The target was the E3 ubiquitin-protein ligase DZIP3-like from Veneridae, possibly a single domain of it.

Target sequence: MSAAFLNLTEEETRRCKLYHLVVDGGGAVLMYRFDRDIPTPRTYLNDTTVKLELYQLQTKNIISKAQYELLYPSTGAGVTSSKDYDMTLLVALHRTLLCAKKGDPIWHTGNKPAPTDFSVEAEIVRLRDFRNELMHSPKVGGLTEAQFETKWKEVSDVLSRFGSGMPGLQEKLEILKNDCLDKRFEKELLLKLEEWTAMDKAFGDEMMKTLQSNSLSGKNCDYQKRT

Starting minibinder: DDDEELIKLMMEAFEEIMEQRKNYSKMTPEEKEAFRKKQKRLKHIFKTAMRQFPPKYKKKFIEKFSKAKDDSDDDDNEDFAEIILDILEKNL

A model of the two together, with the target as the first chain:
């Protein structure tokens, strides 16, 4: 087949650049923050309580067995490095290990962080909201130049705050803006955004199960304390 | 087996906490606060994990957990063990 049918229009290219910024720009900043905020990640991840909590994510289908194996190789003596973690795994690690309020309503779709809230959870929620907005754009093929520049600045501002202190961040953002894109690469980016979306749903489903169990709505369940 | 691995990891985490708790009185205030946060985290994890336990393994856990409580040298360890045992009994 001719490679020409893989070309994006200019408007499609602008939207694809924003997918690229969220996925690869966001992934790079998540990786930087993970390594900065957990200076000895091998020691931290080998803590038995941490390992147990991450294993539970896998049993609840929040992360895959393959993602858990990246953290804890069955054939290896230690954990892999953060450079081997995909964006979805990095989001799960931040949400589980680094966020102060794991079940806070801030994680619910539609809730907006206060403009002055620059916590880990708030910046991840802003990136998630950009993901949702980009994936649910109008049916026309892409963005105008003005829409693109506005949205590029909005996402870049989030990445610059969250990645404050990351060496070469602005150079990386410029490289992402000028990268060569086609329909094949766009499909790869969308798959990564869809994986992240599916993980968010799995987190939400698990929260609902916990709330249902706590409300005593189970038929034969009586867990009144005996002591 | 996913269930057996979960139980193994739960027992390891519990045993680590009980071992670390033996040195609680020698901890600095900062170490005590970190240990308390770790205990709260483990309690939450056990509560959510017990919904996944097959009933057969719940009974095995309770038996081991009750034995560890009886062997405790310390009233502070008794309080933590009682809280965990209560969570396990509620999820039978």
């Amino acid at each position: 087949m001719s490679a020409a049918f893989l070309n994006l229009t200019e408007e499609e290219t602008r939207r694809c650049k924003l997918y690229h910024l969220v996925v690869d720009g966001g992934g790079a900043v998540l990786m930087y923050r993970f390594d900065r905020d957990i200076p000895t990640p091998r020691t931290y991840l080998n803590d038995t309580t941490v390992k147990l909590e991450l294993y539970q994510l896998q049993t609840k289908n929040i992360i895959s067995k393959a993602q858990y194996e990246l953290l804890y190789p069955s054939t290896g003596a230690g954990v892999t490095s953060s450079k081997d973690y995909d964006m979805t795994l990095l989001v799960a690690l931040h949400r589980t290990l680094l966020c102060a309020k794991k079940g806070d309503p801030i994680w619910h779709t539609g809730n907006k962080p206060a403009p002055t809230d620059f916590s880990v959870e708030a910046e991840i929620v802003r990136l998630r909201d950009f993901r949702n907005e980009l994936m649910h754009s109008p049916k026309v093929g892409g963005l105008t130049e003005a829409q693109f520049e506005t949205k590029w600045k909005e996402v870049s501002d989030v990445l610059s705050r969250f990645g404050s202190g990351m060496p070469g961040l602005q150079e990386k953002l410029e490289i992402l803006k000028n990268d060569c894109l086609d329909k094949r690469f766009e499909k790869e980016l969308l798959l990564k955004l869809e994986e992240w979306t599916a993980m968010d749903k799995a987190f939400g489903d698990e929260m609902m199960k916990t709330l249902q169990s706590n409300s005593l709505s189970g038929k034969n369940c009586d867990y009144q304390k005996r002591t | 087996d996913d269930d057996e691995e979960l139980i193994k990891l739960m027992m390891e985490a519990f045993e680590e906490i009980m071992e670390q708790r033996k040195n609680y009185s020698k901890m600095t205030p900062e170490e005590k606060e970190a240990f308390r946060k770790k205990q709260k985290r483990l309690k939450h994890i056990f509560k959510t994990a017990m919904r996944q336990f097959p009933p057969k393994y719940k009974k095995k856990f309770i038996e081991k957990f009750s034995k560890a409580k009886d062997d405790s040298d310390d009233d502070d360890n008794e309080d933590f063990a009682e809280i965990i045992l209560d969570i396990l009994e509620k999820n039978l």

All structures and effects on binding described here were computed, so they are plausible estimates rather than measurements.

## Variant 1: Ala13Thr + Leu42His

In the starting design, the first lead, Ala13 of helix 1 lay against the target's Thr48, and Leu42 of helix 2 against its Thr49. Replacing both was predicted to impair binding severely. The binder could no longer be placed reliably. Extra bulk at 13 or polarity at 42 may have disturbed the fit, but the two effects could not be separated.

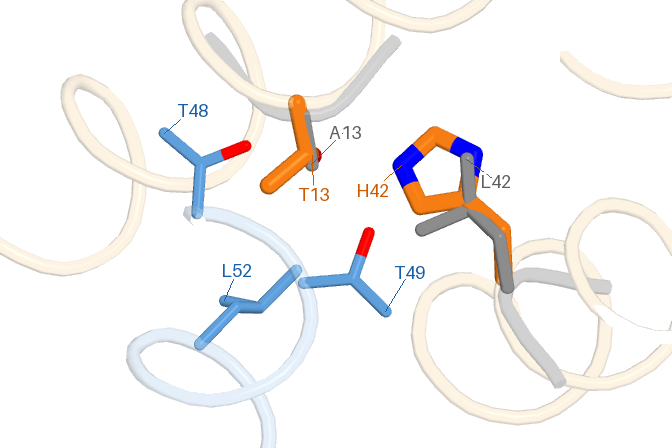
Ala13Thr + Leu42His near target Thr48, Thr49 and Leu52, with old side chains in gray, new ones in orange and target residues in blue. Here and below, any dashes link polar atoms that lie close in one sampled model; the text goes by what most predictions agree on, which may be fewer bonds.

## Variant 2: Lys38Ile

Lys38, in binder helix 2, formed a salt bridge with the target's loop residue Asp47 and leaned on its Thr49. With isoleucine there, predicted binding was greatly impaired. No dependable pose emerged, probably because a branched hydrocarbon could not replace the charge pairing.

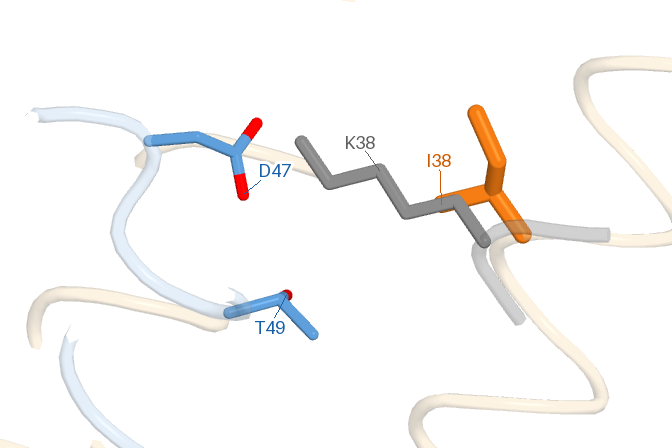
Lys38Ile, overlaid on the earlier pose, beside target Asp47 and Thr49.

## Variant 3: Asp86Tyr

Asp86, in binder helix 4, had no lasting contact with the target. Tyrosine was predicted to leave binding essentially unchanged and was not kept. Its ring only grazed the target's Cys221, apparently too little to matter.

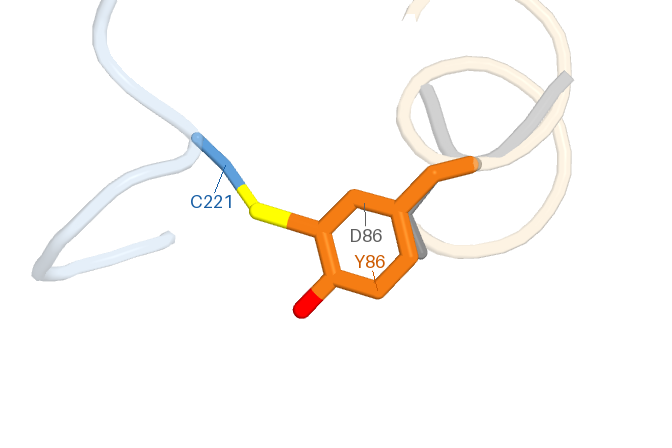
Asp86Tyr near target Cys221, with the old binder overlaid on the new pose.

## Variant 4: Glu16Leu

Glu16, in binder helix 1, rested on the target's Thr48 and hydrogen-bonded to it, while lying near the like charge of Asp47. The substitution was predicted to impair binding, and the pose became uncertain. Leucine removed the possible repulsion but could not accept a hydrogen bond, which suggested that the bond mattered more.

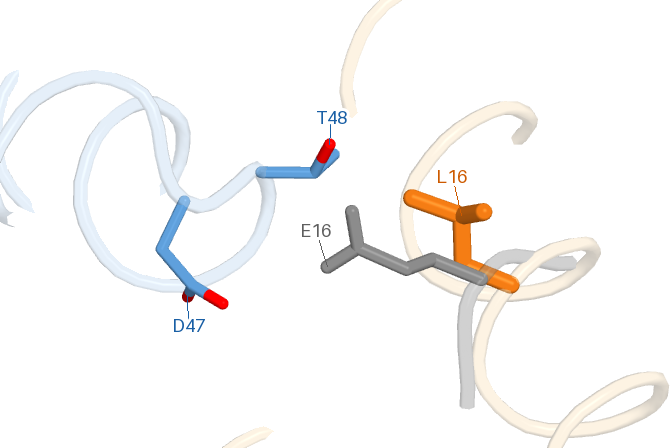
Glu16Leu beside target Asp47 and Thr48.

## Variant 5: Glu5Ala

Glu5, early in binder helix 1, lay against the target's Tyr55. Shortening it to alanine made little difference to predicted binding, and the current lead stayed. Alanine still touched Tyr55, although the binder's Asp2 lost a hydrogen bond to that residue. The carboxylate at 5 seemed dispensable.

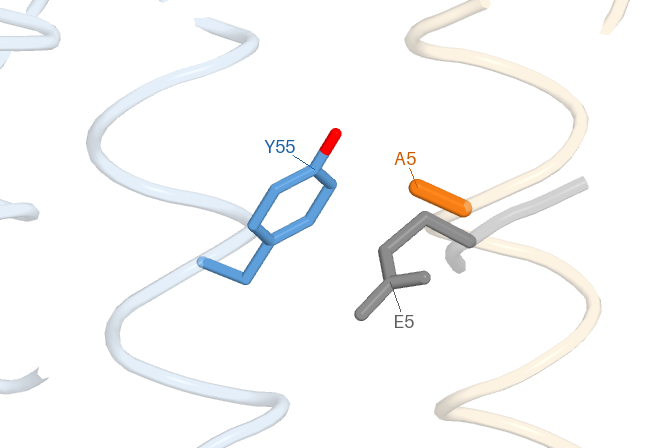
Glu5Ala beside target Tyr55.

## Variant 6: Ala13Leu

This variant changed only the binder's Ala13, whose methyl group met the target's Thr48. Leucine was predicted to impair binding sharply, leaving no credible pose. Since both residues are nonpolar and favor helices, size was the likely cause: the binder seemed to approach too closely here to admit a larger side chain.

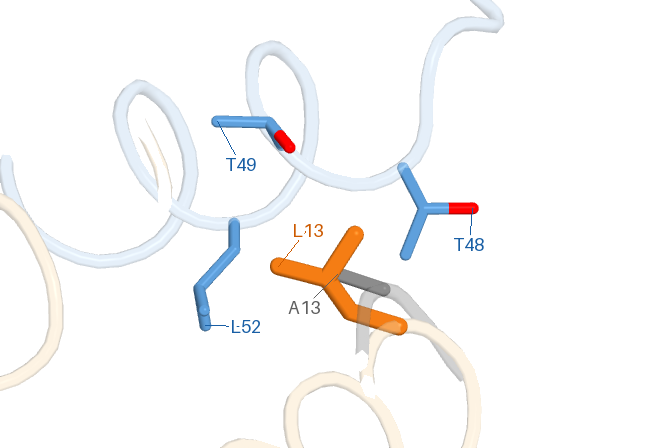
Ala13Leu near target Thr48, Thr49 and Leu52.

## Variant 7: Met10Gln + Ala13Lys

Along binder helix 1, Met10 contacted the target's Leu52 and Ala13 its Thr48. Together the substitutions were predicted to impair binding heavily. The binding arrangement was left unresolved. Lysine fitted the pattern of crowding at 13, and a polar amide may have suited Leu52 poorly, though its own effect remained unknown.

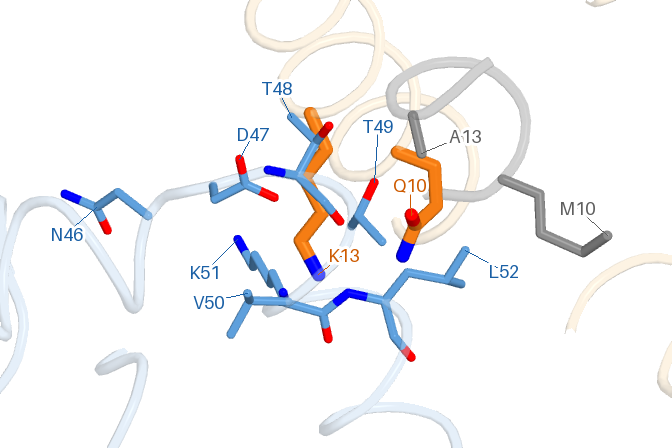
Met10Gln + Ala13Lys, overlaid on the earlier pose, along target Asn46 to Leu52.

## Variant 8: Leu9Glu

Leu9, in binder helix 1, nestled among the target's Lys51, Leu52 and Tyr55. Glutamate was predicted to cause a large impairment of binding, and no trustworthy pose remained. Despite the nearby lysine, this patch probably needed a nonpolar partner, since burying a carboxylate means stripping away its water.

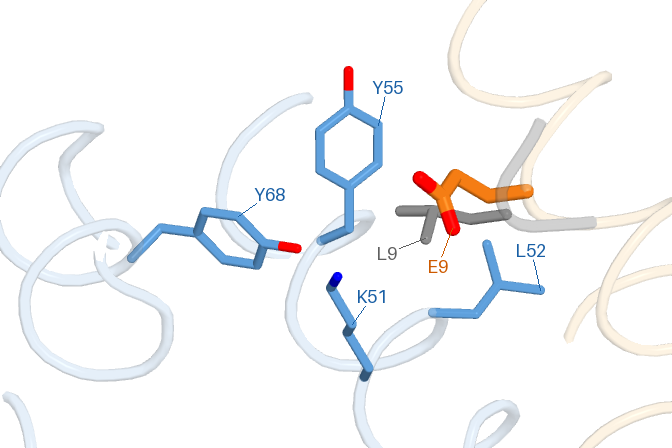
Leu9Glu among target Lys51, Leu52, Tyr55 and Tyr68.

## Variant 9: Ile45Leu + Ala49Gln

In binder helix 2, Ile45 sat against the target's Leu52 and Glu53, and its backbone hydrogen-bonded to Gln56, which the binder's Ala49 just brushed. The pair was predicted to impair binding. Leu45 kept both packing contacts and Gln49 pressed against Gln56, but the backbone bond disappeared, as did the contact between binder Leu42 and target Thr49. The longer side chain at 49 may have nudged the helices apart, although neither substitution was tested alone.

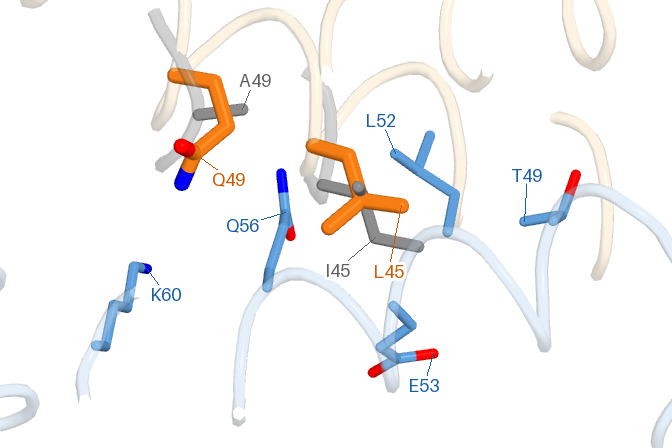
Ile45Leu + Ala49Gln near target Thr49, Leu52, Glu53, Gln56 and Lys60.

## Variant 10: Arg41Lys

Arg41, in binder helix 2, hydrogen-bonded to the target's Tyr44, lay against Thr49 and Glu53, and formed a salt bridge with Glu53. Lysine was predicted to improve binding, and this variant became the current lead. It kept the packing and the salt bridge but gave up the Tyr44 bond. The binder also lost a hydrogen bond from Asp2 to target Tyr55 and the contact of Leu42 with target Thr49. These losses did not explain the gain; perhaps the smaller charged group was easier to accommodate.

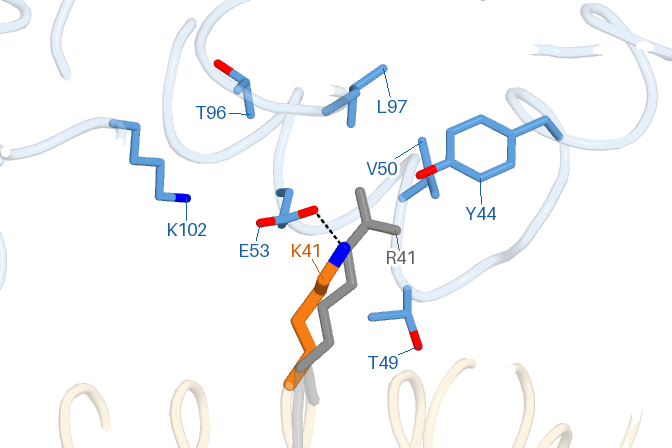
Arg41Lys amid target Tyr44, Thr49, Glu53 and Lys102.

## Variant 11: Asp2Gln

In the current lead, Asp2 at the start of helix 1 made only glancing contact with the target's Tyr55. Predicted binding improved with glutamine, which was carried forward. The longer, neutral side chain reached the target's Thr59, plausibly extending the interface at its edge.

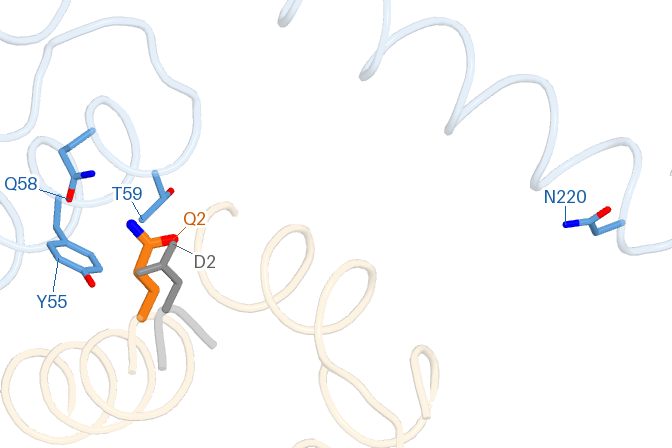
Asp2Gln near target Tyr55, Gln58, Thr59 and Asn220.

## Variant 12: Thr48Ser + Ile83Gln

The binder's own Thr48, in helix 2, by now scarcely reached the target's Gln56, while Ile83 in helix 4 had no persistent target contact. The combination was predicted to improve binding and became the current lead. Ser48 hydrogen-bonded to the target's Gln56 and Lys60. The backbone of binder Ile45 regained its bond to Gln56, and binder Arg51 gained packing and a hydrogen bond with target Ser213. Losing a methyl group may have freed the hydroxyl to orient better, but an indirect contribution from Gln83, still off the interface, could not be excluded.

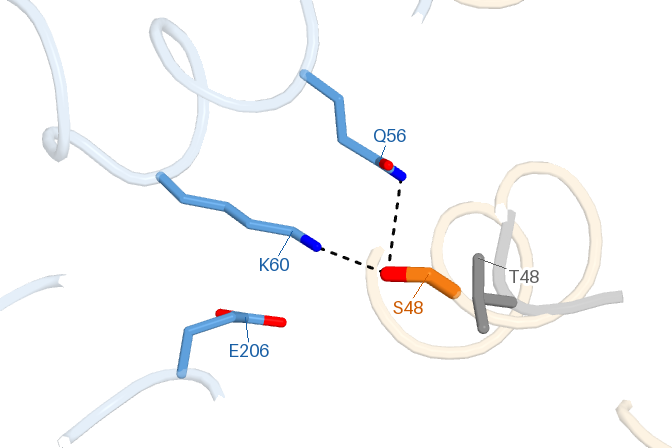
Thr48Ser near target Gln56, Lys60 and Glu206.

## Variant 13: Met10Leu + Ile87Glu

The binder's Met10 rested on the target's Leu52, whereas Ile87 in helix 4 had no regular partner on the target. This pair was predicted to impair binding markedly. Leu10 still met Leu52 and Glu87 stayed off the interface, but the pose shifted. Binder Gln2 lost its packing on Tyr55, and the hydrogen bonds from Ile45 to Gln56 and from Ser48 to Lys60 broke. Either branching at 10 or a charge that unsettled the binder's fold at 87 could have been responsible.

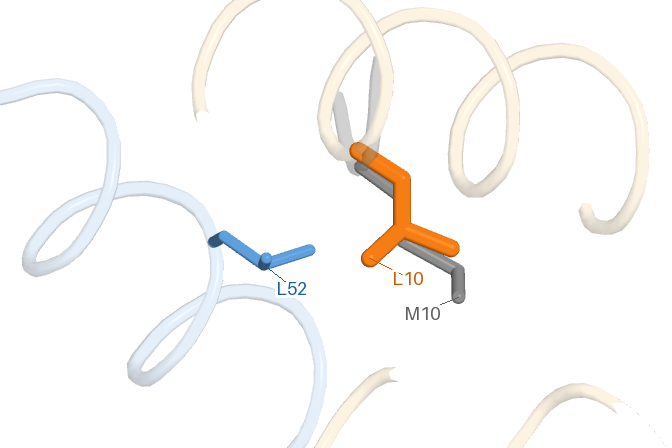
Met10Leu beside target Leu52.

## Variant 14: Leu9Ala + Glu16Arg

The binder's Leu9 covered the target's Lys51, Leu52 and Tyr55, while Glu16, close to Asp47, hydrogen-bonded to both the side chain and backbone of target Thr48. Binding was predicted to be far more than mildly impaired by the two substitutions. The binder adopted another pose, with Ala9 skimming the target's Leu193 and Arg16 forming a salt bridge with Asp200 rather than Asp47. Removing two anchors at once probably released the original site, consistent with variants 4 and 8.

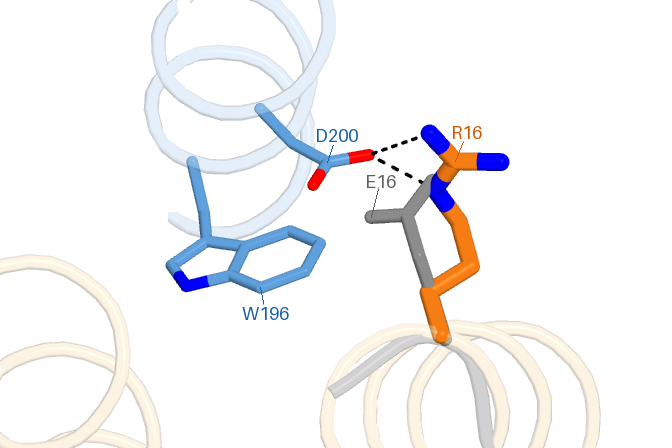
Glu16Arg near target Trp196 and Asp200, with the old binder overlaid on the new pose.

## Variant 15: Leu6Gln + Ile45Leu

Leu6, in binder helix 1, lay on the target's Tyr55. Ile45 contacted Leu52 and Glu53, with its backbone bonded to Gln56. Changing both was predicted to improve binding, and both were kept. Gln6 retained the Tyr55 contact and added a hydrogen bond to Gln56, while Leu45 preserved its predecessor's interactions and also packed against Gln56. Binder Phe46 regained contact with Leu52, although Arg51 lost its packing on Ser213. Fuller engagement of Gln56 was a plausible reason. Because Ile45Leu also appeared in variant 9, its value may have depended on the other substitutions present.

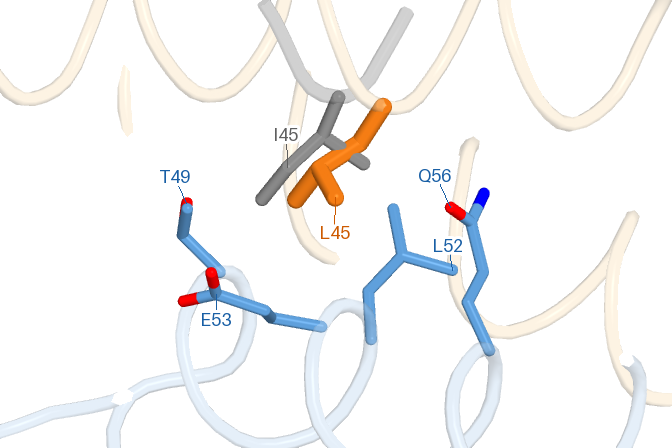
Ile45Leu among target Thr49, Leu52, Glu53 and Gln56.

## The resulting design

Variant 15 was the best overall, carrying Asp2Gln + Leu6Gln + Arg41Lys + Ile45Leu + Thr48Ser + Ile83Gln. Its interface was modelled with confidence, and it was predicted to bind far better than the starting design.

Final sequence: DQDEEQIKLMMEAFEEIMEQRKNYSKMTPEEKEAFRKKQKKLKHLFKSAMRQFPPKYKKKFIEKFSKAKDDSDDDDNEDFAEQILDILEKNL

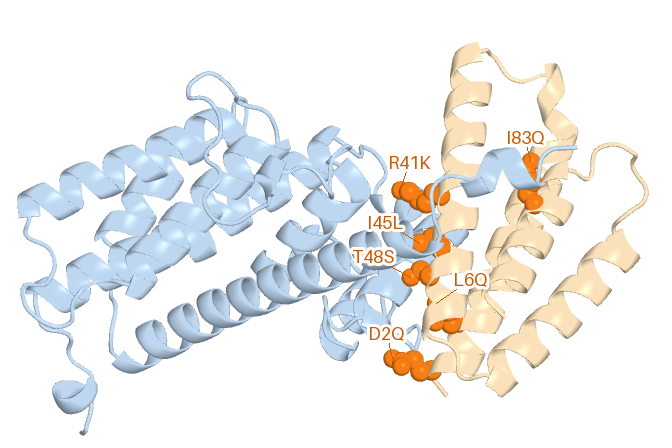
The final complex, with the target in pale blue, the binder in pale orange and side chains that differ from the start as orange spheres.

## What the predictions favored

The predictions favored two binder helices lying along the target's surface from Asp47 to Lys60. At the center, nonpolar Leu9, Met10, Leu45 and Phe46 surrounded target Leu52, with Leu9 also meeting Lys51 and Tyr55. Beside target Thr48, the preference was for a very small residue at 13 and a hydrogen-bond acceptor, glutamate, at 16.

Positive side chains at 38 and 41 paired with the target's Asp47 and Glu53, lysine being preferred to arginine at 41. Toward the other end, neutral polar residues (Gln2, Gln6, Ser48 and Gln52 of the binder) engaged the target's Tyr55, Gln56, Thr59 and Lys60. Positions 5 and 86 tolerated the substitutions tried.

The predictions argued against bulk at 13, a negative charge at 9, and nonpolar replacements at 16 or 38. Substitutions at 10, 42, 49 and 87 occurred only in unfavorable pairs, so they warranted caution without being individually ruled out.